A valine in a strand of archaeal cytidylate kinase lay at the centre of the site, offering its backbone to the CDR3 loop of a nanobody. All structures and outcomes described here came from computation, not experiment.

Target sequence: MDSHIEQFQEDREKESEIVVTVDGPSGSGKGTLGKYIAEKLGIKHFSAGDFFRSIAEDRGITHTELAEIADKETDIEVDRRTLEKGLEESCVIDGRLPSWVLGDYSDLKVYLTADLEERARRIAEREDKDIEKVEEETRKRDEENRRRYSEYYGIDTENLDIYDLVIDNTEISIEEQEQMINKVLKQKFPEYYRR

Starting nanobody, numbered sequentially along the chain: QWQLVESGGGLVQAGGSLRLSCTASGFTISTYGMGWYRQTAGNEREWVAFINSRGRTNYADSVKGRFTISRDNAKNTVYLQMNSLKPEDTAVYYCAAIDGYVLLIKLPELAYWGQGTPVTVSS

A model of the two together, with the target as the first chain:
Amino acid sequence: MDSHIEQFQEDREKESEIVVTVDGPSGSGKGTLGKYIAEKLGIKHFSAGDFFRSIAEDRGITHTELAEIADKETDIEVDRRTLEKGLEESCVIDGRLPSWVLGDYSDLKVYLTADLEERARRIAEREDKDIEKVEEETRKRDEENRRRYSEYYGIDTENLDIYDLVIDNTEISIEEQEQMINKVLKQKFPEYYRR
Amino acid sequence: QWQLVESGGGLVQAGGSLRLSCTASGFTISTYGMGWYRQTAGNEREWVAFINSRGRTNYADSVKGRFTISRDNAKNTVYLQMNSLKPEDTAVYYCAAIDGYVLLIKLPELAYWGQGTPVTVSS
């Protein structure tokens, strides 16, 4: 990795006790899992979207306006805020690449995924949109993100070696996912885990 | 009682092939994800390959294109076909059973492990 991420990570002091990062594509349910983990550990939850909105607020523009002009520097600033939050306080951060952004400062790195068709179905239902259109949009977004991550970060997102835990939730219930993650949290963070 | 028994390890020259087998008893593998891991002295256990309960596979970068994991639920057995072996592949190879929807886990206490089968690849 030969990107801005290595520069941001260099010689930092971690004041947080626990940082959990949850990566994954759109429609995987990473925000829901992130909130669940945060509740079980009694710590705060943040998303990449929270940092994006914070940037828009600092610039005096709407989230939509920022999205229309967003570029590589916007992505870099989201990454900077992500790292700084994880260094500052115990939290769960979900997004596309927070596990890469936090690196060794993340105490548990989770990747959450599902088949494209299932992710598109979830998105279409949530946004009340046509499933065939959403499936095509999701496919294109996945391809663009993969290209952008390789170009900007030198990251191959199919390389799962950095993760402690990779979950495919295509065919499991929320309850099954929660039961599995509870085992991980109880083992990894016994002093924080809340039954 | 649950048991996983690996077999097929041994000594082989570089460029050669081995096929590892892992047979389960005391439970059926059909709803579990099955993985192969390897360990060298003084190092932590390294993930090699995984096959989920539906047959979807994933591989560590170091073995992609050379190793193939497969499962035969009727025989309660998982296999690792290892081709184009290199001295770096020398290790004790362990079979593991984990939740069928977890593709990879680096938390060894959350998997059920076999006893391991040694593989030595000489130059």
């Amino acid at each position: 990795m030969d990107s801005h991420i290595e520069q941001f990570q260099e010689d930092r002091e971690k004041e947080s006790e626990i940082v959990v990062t949850v990566d994954g594509p759109s429609g995987s349910g990473k925000g829901t899992l992130g909130k669940y983990i945060a509740e079980k550990l009694g710590i705060k939850h943040f998303s990449a979207g929270d940092f994006f909105r914070s940037i828009a607020e600092d610039r005096g523009i709407t989230h939509t306006e920022l999205a229309e002009i967003a570029d590589k520097e916007t992505d870099i600033e989201v990454d900077r805020r992500t790292l700084e939050k994880g260094l500052e306080e115990s939290c769960v951060i979900d997004g596309r690449l927070p596990s890469w952004v936090l690196g060794d400062y993340s105490d548990l790195k989770v990747y959450l995924t599902a088949d494209l068709e299932e992710r598109a179905r979830r998105i279409a239902e949530r946004e009340d949109k046509d499933i065939e259109k959403v499936e095509e949009e999701t496919r294109k977004r996945d391809e663009e993100n993969r290209r952008r991550y390789s170009e900007y970060y030198g990251i191959d997102t199919e390389n799962l070696d950095i993760y402690d835990l990779v979950i495919d939730n295509t065919e499991i219930s929320i309850e099954e996912q929660e039961q599995m993650i509870n085992k991980v949290l109880k083992q990894k963070f016994p002093e924080y885990y809340r039954r | 009682q649950w048991q996983l028994v690996e077999s097929g390890g041994g000594l082989v020259q570089a460029g050669g092939s081995l096929r590892l087998s892992c047979t389960a008893s005391g439970f059926t593998i059909s709803t579990y994800g099955m993985g192969w891991y390897r360990q060298t002295a003084g190092n932590e256990r390294e993930w090699v390959a995984f096959i989920n309960s539906r047959g979807r596979t994933n591989y560590a970068d170091s073995v992609k294109g050379r190793f193939t994991i497969s499962r035969d639920n009727a025989k309660n057995t998982v296999y690792l076909q290892m081709n184009s072996l290199k001295p770096e592949d020398t290790a004790v190879y362990y079979c593991a059973a984990i939740d069928g929807y977890v593709l990879l886990i680096k938390l060894p206490e959350l998997a059920y492990w076999g006893q391991g089968t040694p593989v030595t690849v000489s130059s």

CDR3 ran alongside that residue, target Val166, pairing backbone to backbone between Asp164 and Asp168. Its side chains reached a target helix bearing Met180, Lys183, Val184 and Gln187, while CDR2 arginines met acidic residues nearby. Each mutant was made from the best nanobody so far, called the parent sequence.

The first mutant was Arg54Tyr/Lys106Tyr. In CDR2, Arg54 had formed salt bridges with target Asp168 and Glu171; in CDR3, Lys106 had hydrogen-bonded to the target backbone at Asp161 and Asp164. The mutant ranked far worse and could not be placed reliably on the target. Removing positive charges beside an acidic surface was a plausible cause.

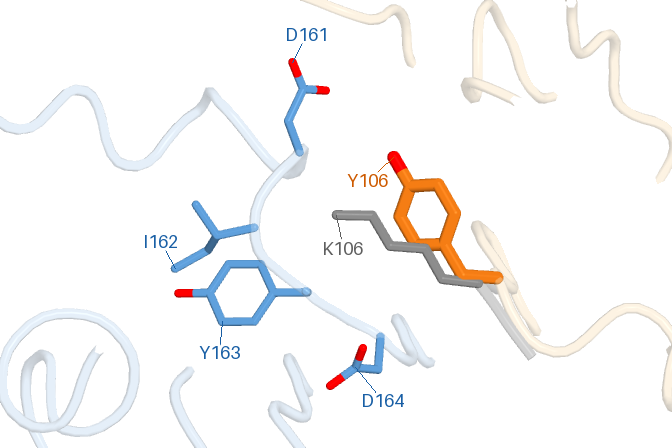
Lys106Tyr beside target Asp161 to Asp164, with the old side chain gray, the new one orange and target residues blue. The close-ups each come from a single predicted structure, whose polar contacts are dashed; the text goes by what most predictions agree on, which may be fewer bonds.

Tyr101Asn/Leu107Phe changed CDR3, where Tyr101 had paired with target Asp168 and rested on Ile172, and Leu107 had touched target Val184. It ranked better and became the parent sequence. Asn101 only grazed target Ile172, but Phe107 spread across target Leu108, Asp164, Val184, Gln187 and Lys188. The broad ring probably filled this patch more fully, although the mutations were not separated.

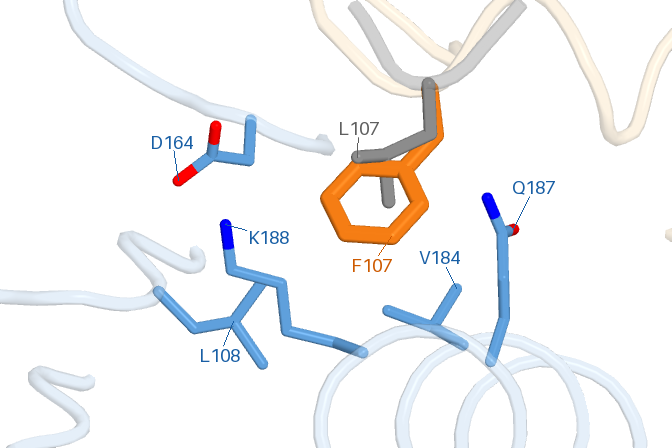
Leu107Phe among target Leu108, Asp164, Val184, Gln187 and Lys188.

Ser53Val/Asn101Ser replaced a CDR2 serine with no lasting contact and the asparagine near target Ile172. This mutant ranked better, and both mutations were kept. The nanobody shifted: Ser101 regained the backbone bond to target Asp168, and binder Asn58 reached target Asp161, though CDR2 lost salt bridges. Val53 stayed out of contact, so restored strand pairing seemed the likelier explanation.

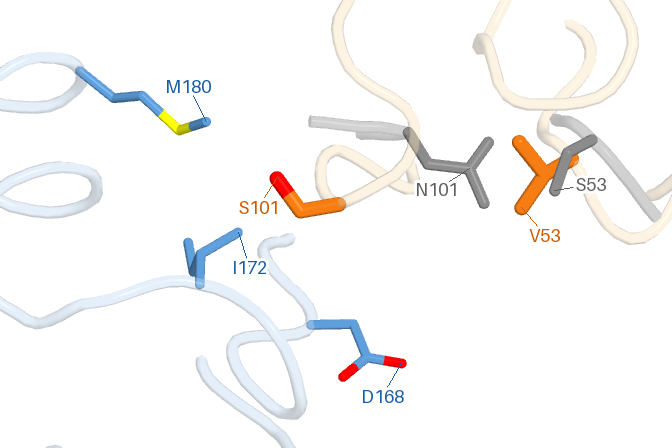
Asn101Ser and Ser53Val with target Asp168, Ile172 and Met180, the old binder superimposed on the new pose.

Ser101Met/Leu103Val/Lys106Trp/Leu110Asp altered three residues paired with the target backbone, along with CDR3 Leu110, which had lain against target Met180, Lys183 and Val184. The combination ranked far worse, and no dependable complex emerged. Bulk at 106 or charge at 110 may have interfered, but no single mutation could be blamed.

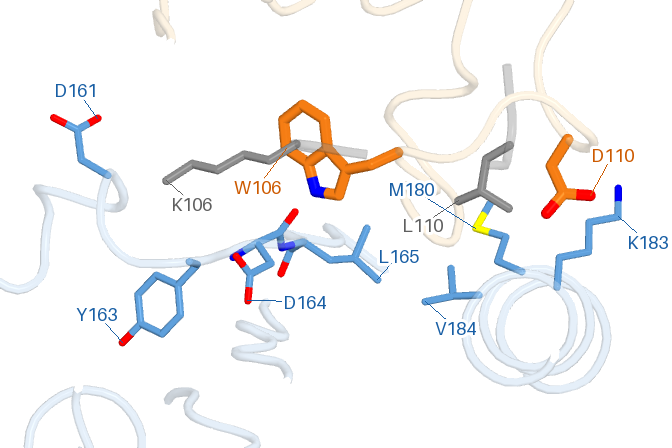
Lys106Trp and Leu110Asp, overlaid on the earlier pose, near target Asp161, Asp164, Met180 and Lys183.

In Arg54Lys/Leu110Asp, the arginine had bridged to target Asp168 and the leucine had covered the target helix. The pair ranked worse. Lys54 merely brushed target Asp115, while Asp110 formed a salt bridge with target Lys183 but left Met180 and Val184. The new ion pair apparently did not repay the lost bridge and hydrophobic packing.

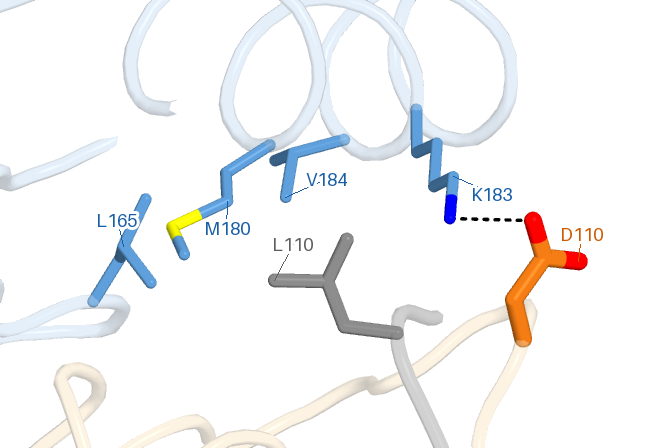
Leu110Asp beside target Leu165, Met180, Lys183 and Val184.

Arg54Tyr/Arg56His/Lys106His/Leu110Tyr revisited three of those positions and added CDR2 Arg56, which had skimmed target Glu158 and Asn159. It ranked far worse. Neither new CDR2 residue held a contact, His106 lacked the bond to target Asp161, and Tyr110 touched only target Lys183. Polar and hydrophobic losses probably added together.

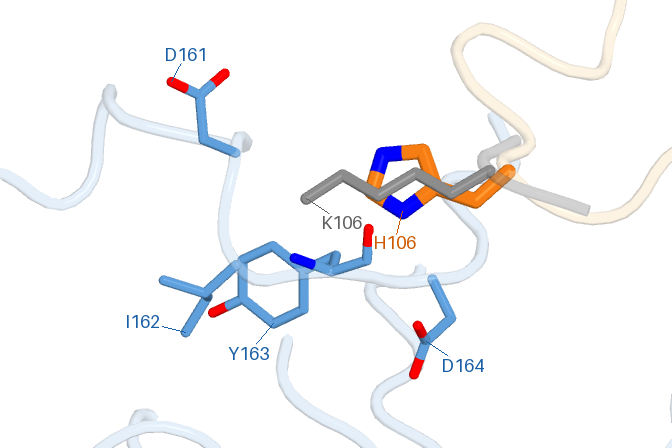
Lys106His beside target Asp161, Ile162, Tyr163 and Asp164.

Ile105Trp/Leu110Phe put aromatic rings where CDR3 Ile105 had touched target Leu165 and Leu110 had met the helix. Against the parent sequence, it ranked far worse. Trp105 added target Val184, but Phe110 lost target Met180, and binder Phe107 lost target Leu165. The rings may have crowded their neighbours.

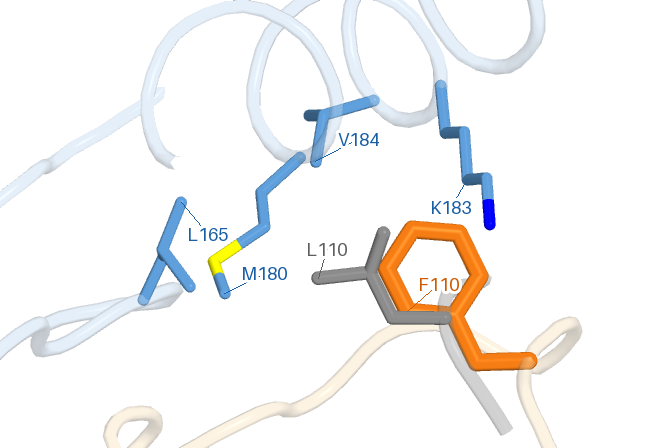
Leu110Phe near target Leu165, Met180, Lys183 and Val184.

Thr31Ser/Gly55Asp/Ile98Phe/Val102Ile spanned all three CDRs, though only Val102 had made steady contact, with target Met180. The mutant ranked better and was carried forward whole. Ile102 still lay on that methionine, and the other three stayed off the target. A larger aliphatic group might have fitted more snugly, but the contacts did not explain the gain.

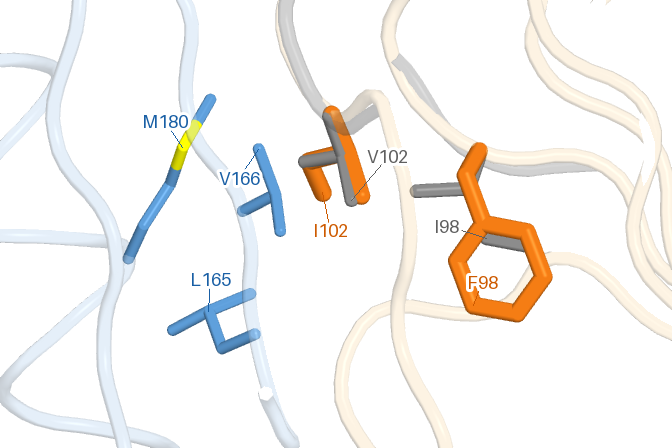
Val102Ile and Ile98Phe with target Leu165, Val166 and Met180.

Next came Ser101His/Leu104Gly/Phe107Leu/Ala111Leu, all in CDR3. Ser101 and Leu104 had paired with target Asp168 and Val166, Phe107 had filled its patch, and Ala111 had lacked a partner. This set ranked worse. The backbone bonds at 101 and 104 survived, but Gly104 had no side chain to pack and Leu107 retained only target Val184, suggesting that too little surface remained buried.

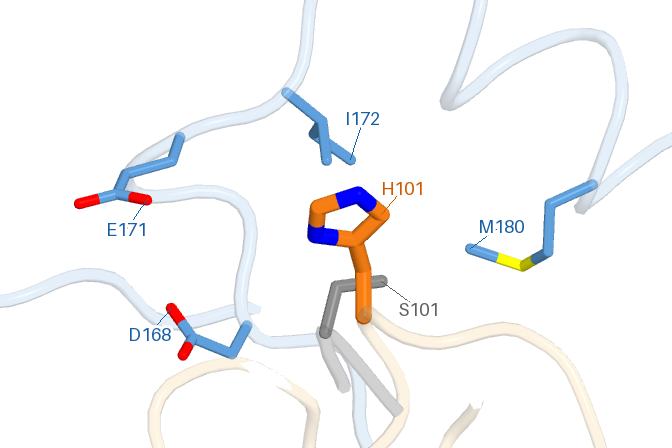
Ser101His near target Asp168, Glu171, Ile172 and Met180.

Ile102Val/Leu104Lys/Phe107Leu/Glu109Asp changed CDR3 residues that had touched target Met180, Val166, the Val184 patch and Gln187, respectively. It ranked far worse, and its position on the target was uncertain. Trimming three side chains while charging a hydrophobic one may have removed too much packing.

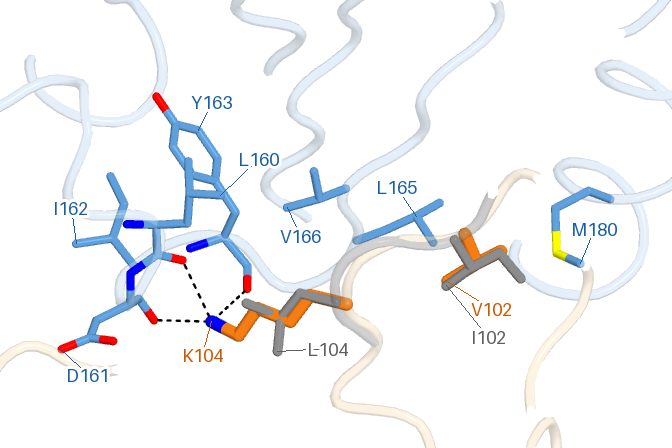
Leu104Lys and Ile102Val with target Leu160 to Tyr163, Leu165, Val166 and Met180.

Leu104Ile/Glu109Tyr exchanged the leucine on target Val166 and the glutamate on target Gln187. The result ranked far worse, even though Ile104 added target Leu160 and Tyr109 bonded to the backbone of target Lys183. Binder Asp99 lost target Met180, and binder Phe107 lost target Leu165, so local gains may have disturbed the rest of the loop.

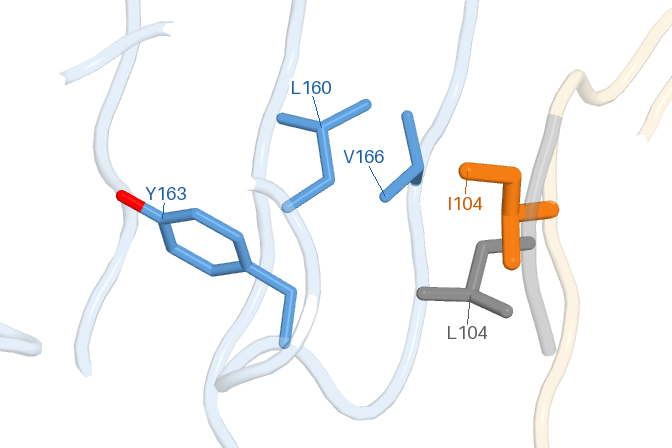
Leu104Ile beside target Leu160, Tyr163 and Val166.

Leu104Lys/Glu109Gly replaced the same partners of target Val166 and Gln187. This mutant also ranked far worse. Lys104 bonded to the backbone of target Leu160, Asp161 and Tyr163, while binder Lys106 and Asn58 lost their bonds to Tyr163 and Asp161, respectively. The new lysine perhaps competed with them, and Gly109, despite bonding to target Gln187, may have loosened the loop.

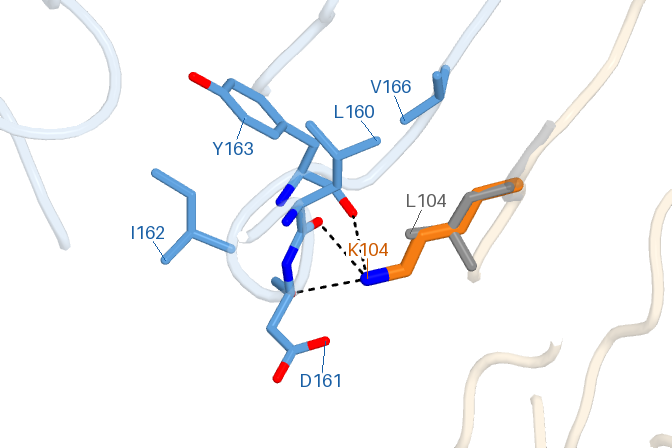
Leu104Lys beside target Leu160, Asp161, Tyr163 and Val166.

In Asp55Gly/Ser101Tyr/Ile102Val/Leu104Lys, Asp55 had been free of contacts, while the others had met target Asp168, Met180 and Val166. The four together ranked far worse. Tyr101 packed widely, reaching target Ile167 and Glu176, but Lys104 again engaged the target loop as binder Asn58, Lys64 and Lys106 lost interactions there. Competition was again a reasonable inference.

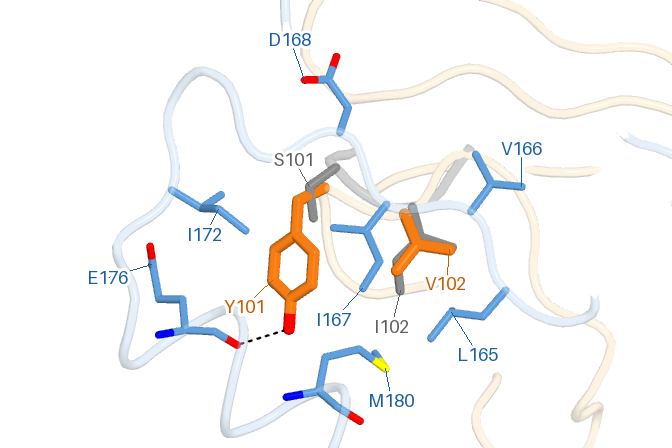
Ser101Tyr and Ile102Val among target Leu165 to Asp168, Ile172, Glu176 and Met180.

Ile105Leu/Phe107Ile substituted other hydrophobic residues for two that had shared target Leu165. It ranked far worse. Leu105 scarcely reached the target, and Ile107 kept only target Asp164 and Val184. Shape seemed to matter here as well as hydrophobicity.

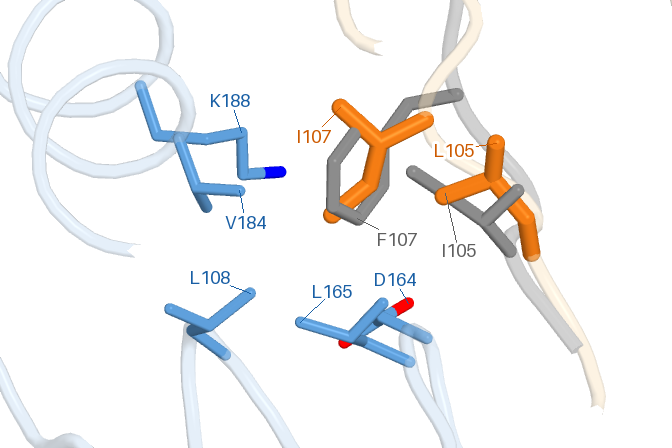
Phe107Ile and Ile105Leu with target Leu108, Asp164, Leu165, Val184 and Lys188.

Ser101Gly/Phe107Leu shortened the side chains resting on target Ile172 and the Val184 patch. The double mutant ranked far worse. Gly101 kept its backbone bond but lost target Ile172, and Leu107 again touched only target Val184. Reduced packing was the likely cost.

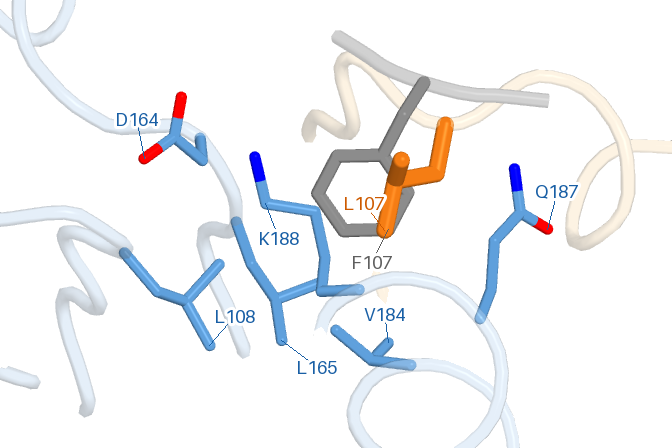
Phe107Leu among target Leu108, Leu165, Val184 and Lys188.

Ser101Asn/Phe107Gln placed amides at those same contacts with target Ile172 and Val184, and ranked far worse. Asn101 preserved the serine's interactions, whereas Gln107 made only glancing ones. This pointed to the missing ring, for which a flexible polar chain is a poor substitute.

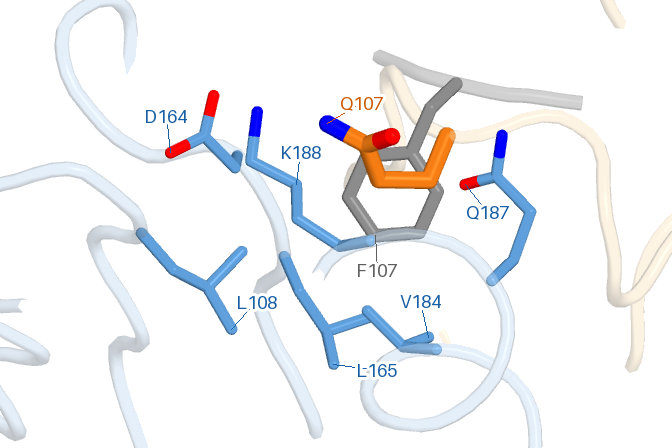
Phe107Gln among target Asp164, Val184, Gln187 and Lys188.

In Asn58Asp/Asp99Gly/Ser101Thr/Ile105Val, the old residues had contacted target Asp161, Met180, Asp168 and Leu165, respectively. The mutant ranked far worse and gave no trustworthy binding arrangement. Repulsion between binder Asp58 and target Asp161 was one possibility among several.

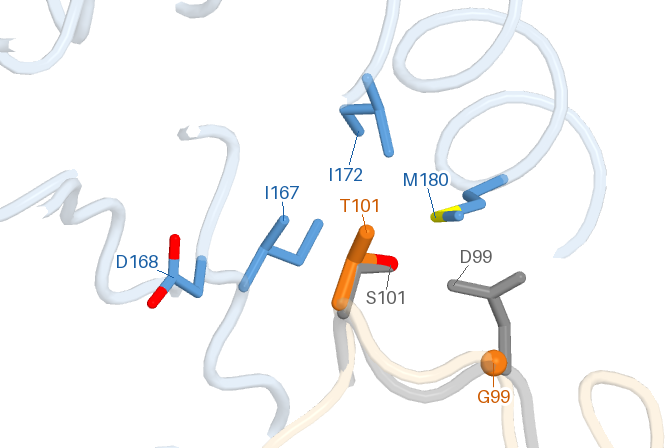
Ser101Thr and Asp99Gly near target Ile167, Asp168, Ile172 and Met180.

The best design overall carried Thr31Ser/Ser53Val/Gly55Asp/Ile98Phe/Tyr101Ser/Val102Ile/Leu107Phe. It ranked far better than the starting nanobody, and its interface was predicted with confidence.

Final sequence: QWQLVESGGGLVQAGGSLRLSCTASGFTISSYGMGWYRQTAGNEREWVAFINVRDRTNYADSVKGRFTISRDNAKNTVYLQMNSLKPEDTAVYYCAAFDGSILLIKFPELAYWGQGTPVTVSS

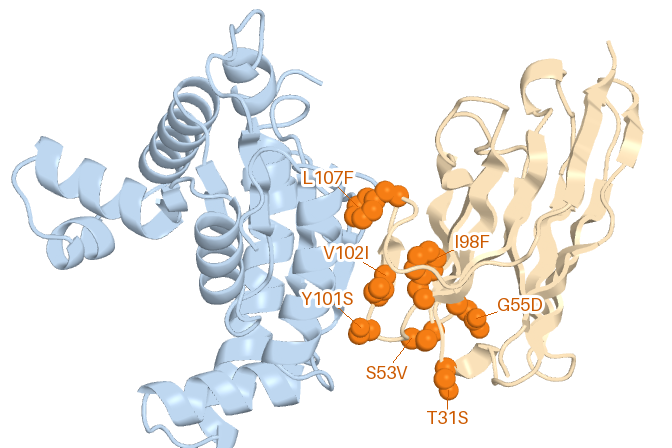
The final complex, with the target pale blue, the binder pale orange and side chains that differ from the start as orange spheres.

Against this target, the predictions favored a CDR3 whose backbone paired with target Asp164, Val166 and Asp168, supported by closely fitting side chains. The clearest preference was for phenylalanine at binder position 107, between the target's strands and helix. Around it, the favored binder had a small serine at 101, isoleucines at 102 and 105, and leucines at 103, 104 and 110. Binder Arg54, Asn58, framework Lys64 and Lys106 supplied positive charge or hydrogen bonds to the target's acidic surface.

Because mutations came in groups, the warnings were less certain for any single position. The predictions disfavored mutants that removed the ring at 107, replaced Arg54 or Lys106, put lysine at 104, reshaped Ile105 or Glu109, or made 110 acidic or aromatic. New contacts alone did not ensure a better rank, particularly when neighbouring residues lost theirs.